The target is an HNH domain-containing protein from Proteus vulgaris.

Target sequence: MFNTKRDNVIPQGCRDKTNYKSPEIIEALNKMFHGKCYICETKNLQSPRVEHRVPHRGDDNIKYDWNNLFLSCERCNSIKSDDFESTIDCCSDDFIISDNIFIKLEYCPHWKIIASEKQQNPSEELLETIRLINMCCNQDNTPTRKLSKQTLENDINENYSLFMYHKMKIIRGNDHPDEINRSKKFIINMRNPSYPFSAVWDGMIQCDNILSNKLDEINENSDN

Starting minibinder: MFKNLTKEEKKEYKKALKAIIDDDKQIEFLLTLDKEVVDVAIELFKDARKKGKTPEEVQKLLNS

This is the structural model for those sequences.
């Protein structure tokens, strides 16, 4: 889960309460969420879903509310279902995900996305959001969910190999300054909202003092 | 694209890592990574050992 901005242009299907799944709505959500699931941040979605952050339960005012429509993968949409009433709106300017939630990888014995609170007294919405992320990323209680979890793990592993490669090049630090700077720029770009699992890489950097310190170093020869 | 280690490469890389560090769990973890990643890890660890770091100090370089 990552912060993004809501497009203020309300699609016609939402305005007239006739459609929340139109190609125009899906395209607008895809632009807003950088082609990523808003929960797990999987990119290049095979079957993108329009996800209701607040379950509509047959209420047309909630069902067609543009501010209640989010881009989701099929896995996260199925796992969330209508079971989460009060989750954080990651499109709100009033809430910064990275200030309130740690999202990182933990190895046991496979890589798991783990979300945890940063606050001492988290709100009920924050706790419900943390539970949502952990459930969507880690649940495997059906054969279909076991398979979709393996796909998520494979996508994470590809990006984890890139993260570790560039991290080790930065920590070693004995290559040409231009090569070190390219690795630094790569790691910084992994935190970009357009990058798959960007909140995970941000969390991995925050938990790594050696890497964080190396990223803060200035290298005059590496300005490009 | 990065490439997984072959069974033969895992044997050689395990031998190389055991000469540098003592943590068998970390060695087994590193052998699950792609060849290009483990190559950089070995060079990083060799450089640190040449600078006088202990096996324990080297093992902490990949803090997560």
């Amino acid at each position: 889960m990552f912060n993004t901005k809501r497009d203020n242009v309300i699609p016609q299907g939402c305005r007239d309460k006739t459609n929340y799944k139109s190609p125009e709505i899906i395209e607008a959500l895809n632009k807003m969420f950088h082609g990523k699931c808003y929960i797990c941040e999987t990119k290049n979605l095979q079957s993108p879903r329009v996800e209701h952050r607040v379950p509509h339960r047959g209420d047309d005012n909630i069902k067609y509310d543009w501010n209640n429509l989010f881009l989701s993968c099929e896995r996260c949409n199925s796992i969330k279902s209508d079971d989460f009433e009060s989750t954080i709106d990651c499109c709100s300017d009033d809430f910064i995900i990275s200030d309130n939630i740690f999202i990182k990888l933990e190895y046991c014995p496979h890589w798991k996305i783990i979300a945890s609170e940063k606050q001492q007294n988290p709100s009920e919405e924050l706790l419900e959001t943390i539970r949502l992320i952990n459930m969507c990323c880690n649940q495997d209680n059906t054969p279909t969910r076991k398979l979709s979890k393996q796909t998520l793990e494979n996508d994470i592993n590809e990006n984890y190999s890139l993260f570790m490669y560039h991290k080790m090049k930065i920590i070693r630090g004995n290559d040409h300054p231009d090569e070190i700077n390219r690795s630094k720029k790569f790691i910084i770009n992994m935190r970009n909202p357009s990058y798959p699992f960007s909140a995970v890489w941000d969390g991995m950097i925050q938990c790594d003092n050696i890497l964080s310190n190396k990223l803060d170093e200035i290298n005059e020869n590496s300005d490009n | 694209m990065f490439k997984n280690l072959t069974k033969e490469e895992k044997k050689e890389y395990k031998k190389a890592l055991k000469a540098i560090i003592d943590d068998d769990k970390q060695i087994e973890f590193l052998l699950t990574l792609d060849k290009e990643v483990v190559d950089v890890a070995i060079e990083l660890f060799k450089d640190a050992r040449k600078k006088g770091k202990t096996p324990e100090e080297v093992q902490k370089l990949l803090n997560s």

All structures and changes in binding described here are computed predictions, not measurements.

Trial 1. What happens with F29L and V37I? The binder's F29 rests against target Y107, W111 and Y160, and its V37 against S161, M164 and M168.

Prediction: The pair is severely damaging, and no reliable complex emerges. Isoleucine may crowd the target helix, though the substitutions cannot be judged separately.

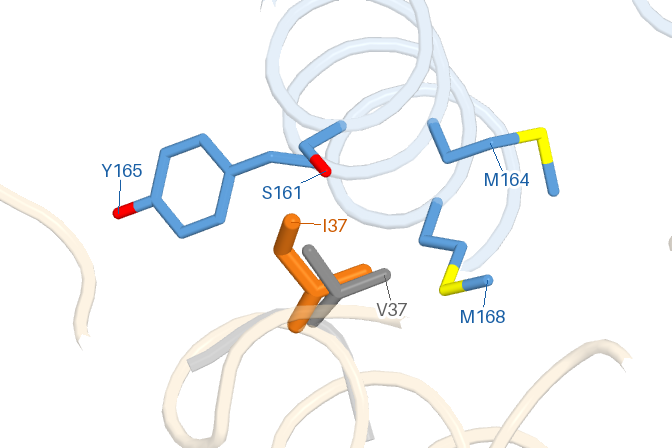
V37I beside target S161, M164, Y165 and M168, with the old side chain gray, the new one orange and target residues blue. Only one of the repeated predictions is pictured each time, with dashes for its possible hydrogen bonds; the description keeps to bonds found in a majority of the models.

Trial 2. How do E36P and V37T fare? Both lie in binder helix 3, where E36 touches target Y165 and V37 meets S161, M164 and M168.

Prediction: This is a better predicted binder and becomes the incumbent, the design on which later substitutions are made. P36 still touches Y165, while T37 hydrogen-bonds to target S161 and packs against M164 and Y165. Threonine adds a hydroxyl at valine's size, and proline may steady the helix's start. Either could help.

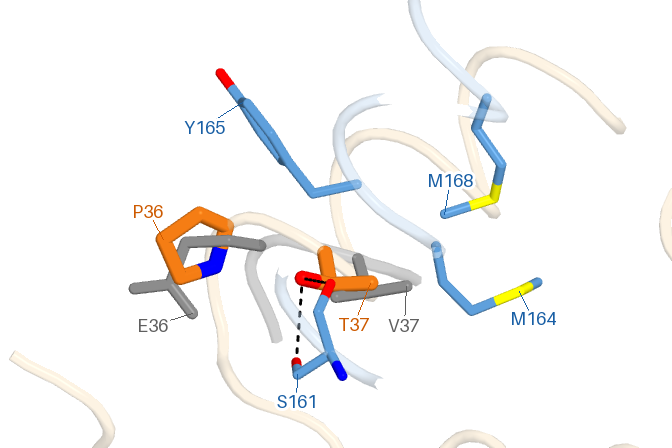
V37T and E36P with target S161, M164, Y165 and M168.

Trial 3. What does L33N do? This binder loop leucine lies against target S161 and M164.

Prediction: The variant is a far poorer predicted binder, with no dependable placement on the target. A polar amide probably cannot replace leucine's hydrophobic contact with methionine.

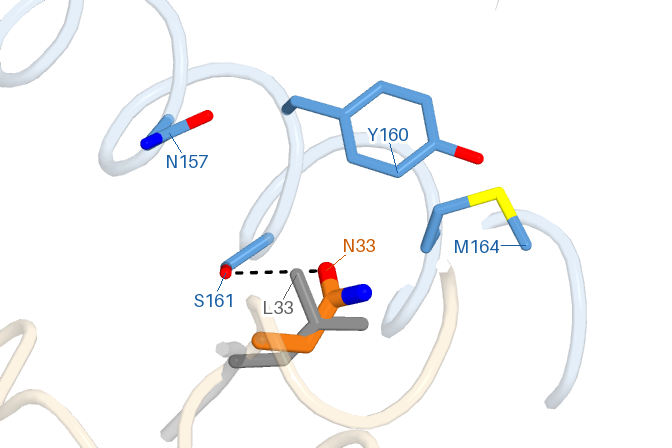
L33N near target N157, Y160, S161 and M164.

Trial 4. What about N63S, near the binder's C-terminus, where asparagine makes no lasting target contact?

Prediction: It is tolerated, changing little, and is not kept. Serine also stays clear of the target, which likely explains the indifference.

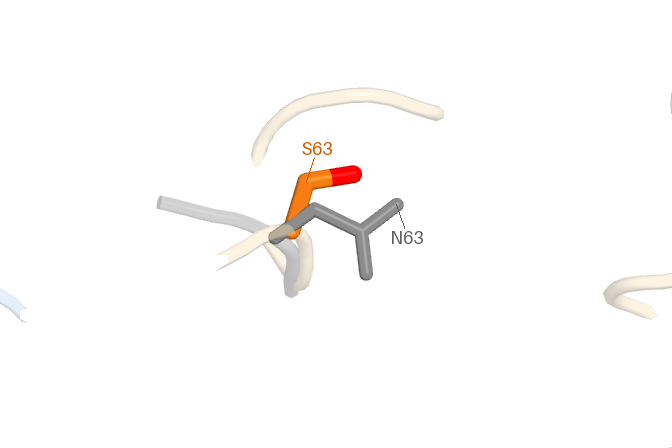
N63S, with no target residue close enough to draw.

Trial 5. What follows from D34E and L61K? The binder's D34 hydrogen-bonds to target S161, and L61, in helix 4, grazes I171.

Prediction: Together they are strongly damaging. E34 keeps a backbone bond to S161 but approaches the like-charged target E158, while K61 lies against target I210. A charge beside that hydrophobic residue may be costly, but neither substitution is isolated.

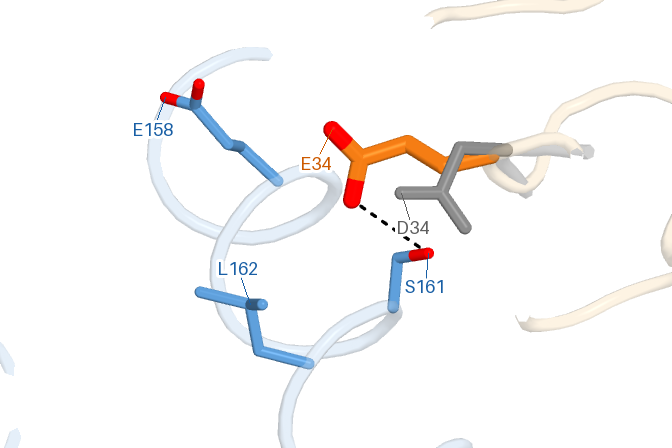
D34E with target E158, S161 and L162.

Trial 6. How does the binder respond to L44Y, L62N and S64A? L44 contacts target M168, I171 and R172. L62 packs against M164 and M168, with a backbone hydrogen bond to K167, and S64 brushes C207, D208 and N209.

Prediction: A much poorer predicted binder results, without a credible bound arrangement. Tyrosine may be too bulky and asparagine too polar for the surface around M168.

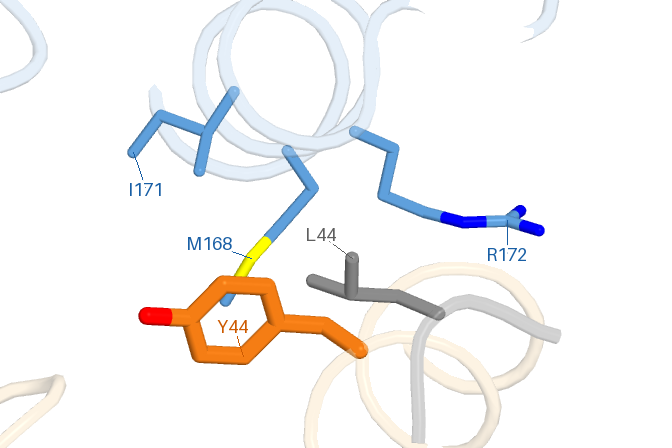
L44Y facing target M168, I171 and R172.

Trial 7. What comes of T32V, D34E and L44A? The binder's T32 hydrogen-bonds to target N157 and D34 to S161, while L44 covers M168, I171 and R172.

Prediction: The set is tolerated, roughly matching the incumbent, which stays. V32 keeps a backbone bond to N157 and gains target Y107, E34 again nears E158, and A44 touches only R172. Gains may offset losses. Since D34E is acceptable here, L61K becomes the likelier culprit in trial 5.

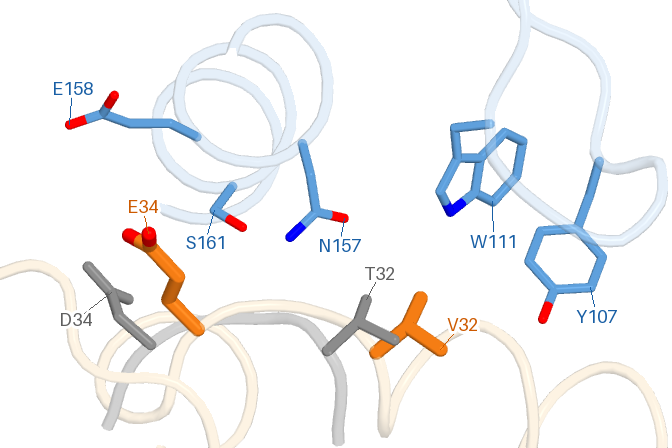
T32V and D34E with target Y107, W111, N157, E158 and S161.

Trial 8. Where do I21L, F29Q and S64N lead? The binder's I21 has no steady target contact, F29 meets Y107, W111 and Y160, and S64 skims C207, D208 and N209.

Prediction: The combination is advantageous and becomes the incumbent. L21 remains off the interface, Q29 packs against Y107 and W111, and N64 settles against C207 and D208. Binder T32 now reaches Y107 and hydrogen-bonds to W111, although D34 and T37 lose bonds to target S161. Glutamine may make room for T32, but no single substitution can be credited.

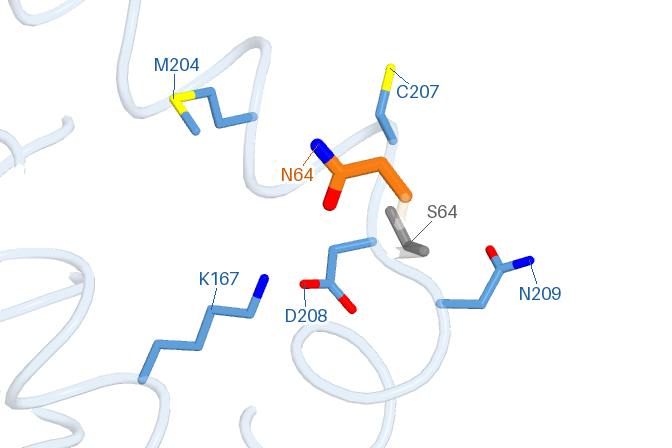
S64N near target K167, M204, C207, D208 and N209.

Trial 9. What is the effect of Q29F, T32V and L62I? Binder Q29 and T32 both touch target Y107 and W111, with T32 hydrogen-bonding to W111 and N157. L62 contacts M164, K167 and M168.

Prediction: These substitutions make a far poorer predicted binder. F29 and I62 preserve their predecessors' contacts, but V32 only grazes W111 and S161, and binder D47 loses its salt bridge to target R172. The threonine hydroxyl may matter more now that it bonds to W111, as it did not before trial 7.

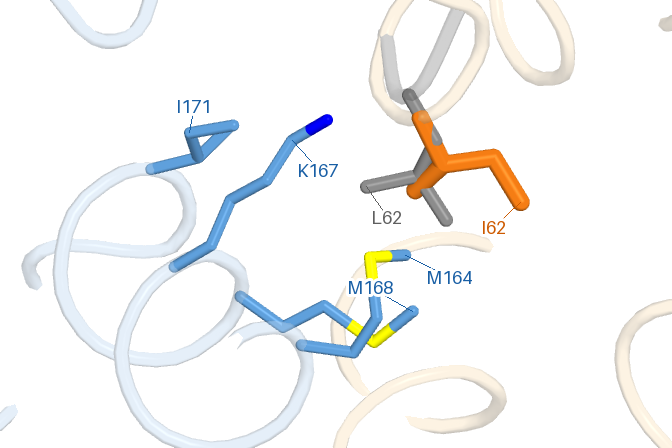
L62I with target M164, K167, M168 and I171.

Trial 10. How do Q29E and A41L turn out? The binder's Q29 sits against target Y107 and W111, and A41 against M168.

Prediction: They are highly damaging, leaving no trustworthy complex. A negative charge may suit the aromatic patch badly, or leucine may overfill the space beside M168.

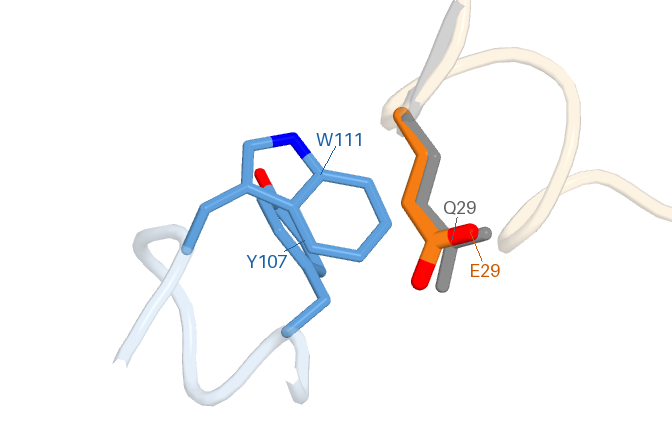
Q29E by target Y107 and W111, with the variant overlaid on the earlier design's pose.

Trial 11. What happens with Q59S, at a position in binder helix 4 that has no stable target contact?

Prediction: The variant is a better predicted binder and takes over as incumbent. S59 stays off the target too, but binder N64 gains hydrogen bonds to target D208 and the backbone of N209 and I210. The benefit seems indirect, perhaps through repositioning of the binder's tail.

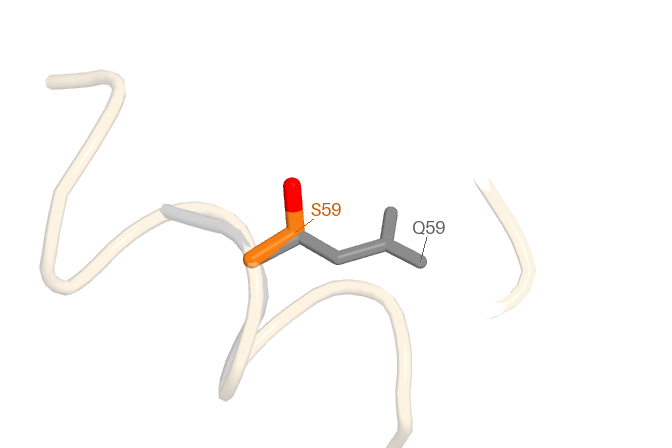
Q59S, with no target residue near enough to show.

Trial 12. What does L61R bring? The binder's leucine lightly touches target I171 and I210.

Prediction: It is very damaging, and the binder has no convincing placement. As with lysine earlier, a long, charged side chain appears ill suited to these isoleucines. Leucine may also support the binder's own fold.

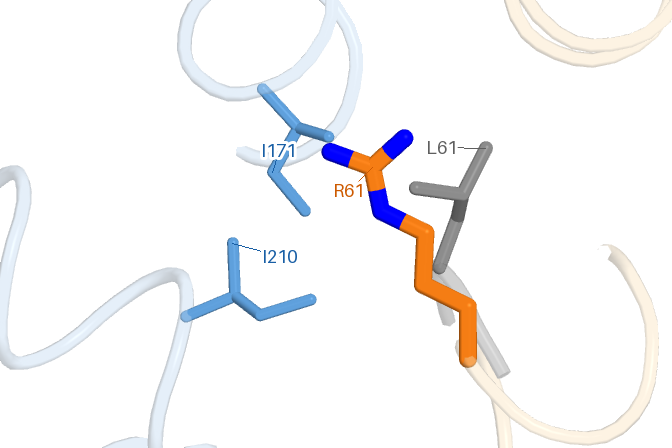
L61R near target I171 and I210, with the variant overlaid on the earlier design's pose.

Trial 13. What about E28M and A41I? The binder's E28, in helix 2, packs against and hydrogen-bonds to target Y107, while A41 touches M168.

Prediction: The result is a much poorer predicted binder. M28 hardly reaches Y107. I41 still meets M168, but binder T37 loses that contact, and bonds to target N174 and N209 disappear. Extra bulk at 41 may push the helices apart, consistent with trial 10, though the lost Y107 bond could also contribute.

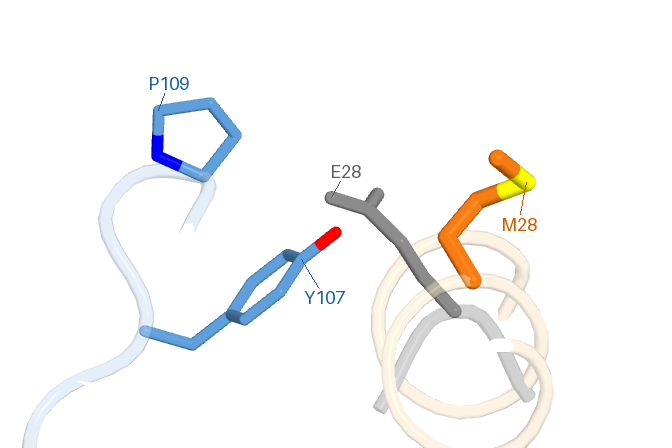
E28M beside target Y107 and P109.

Trial 14. How do F2N and D47Y perform? Binder F2 lies against target N157, E158 and S161. D47 forms a salt bridge with R172 and a hydrogen bond with N174.

Prediction: Binding is predicted to suffer greatly, with no reliable complex. The pair removes an aromatic contact and a complementary charge, and either loss could be responsible.

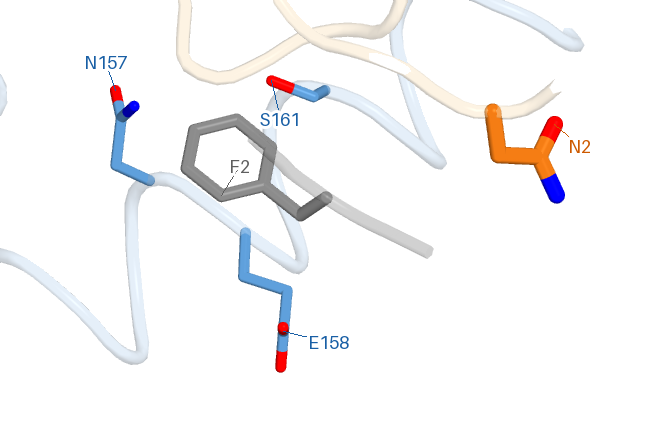
F2N near target N157, E158 and S161, with the variant overlaid on the earlier design's pose.

Trial 15. What does D34N do? In the incumbent, this binder aspartate only brushes target S161.

Prediction: It is damaging. N34 packs against S161 and bonds to it through its own backbone, yet binder N64 loses its bonds to the backbone of target N209 and I210. The local contacts do not explain the decline.

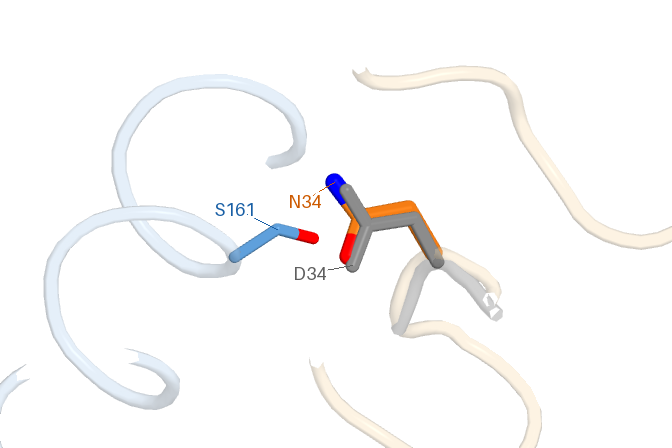
D34N next to target S161.

The best design is the one from trial 11, carrying I21L, F29Q, E36P, V37T, Q59S and S64N. It is a far better predicted binder than the start, with a confidently modelled interface.

Final sequence: MFKNLTKEEKKEYKKALKAILDDDKQIEQLLTLDKPTVDVAIELFKDARKKGKTPEEVSKLLNN

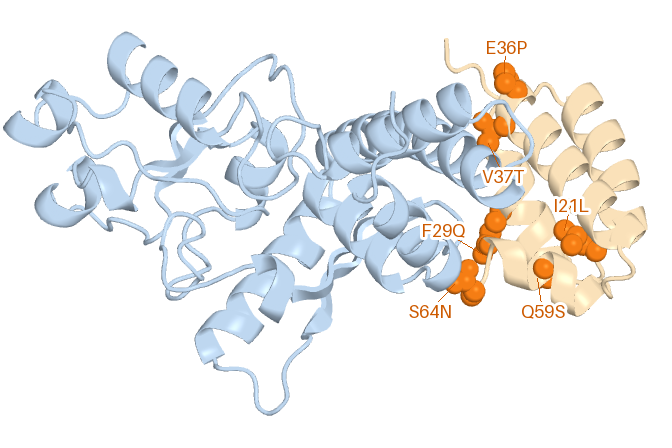
The final complex, with the target pale blue, the binder pale orange and side chains that differ from the start as orange spheres.

The predictions favor a close, largely hydrophobic fit along the target helix bearing M164, Y165 and M168. The binder supplies leucines at 33 and 62, V40, a compact T37 and a small A41. L44 joins them, though alanine is tolerated there in combination, and F2 covers the same helix near E158.

Polar contacts surround this center. Binder E28, Q29 and T32 meet the target's Y107 and W111 patch, acidic E43 and D47 pair with R172, and N64 bonds to D208, N209 and I210, apparently helped by serine at 59.

The clearest things to avoid, each predicted to be damaging alone, are asparagine at binder position 33, arginine at 61 and, less severely, asparagine at 34. Added bulk at 37, 41 or 44 also looks unfavorable, though that evidence comes only from combined substitutions.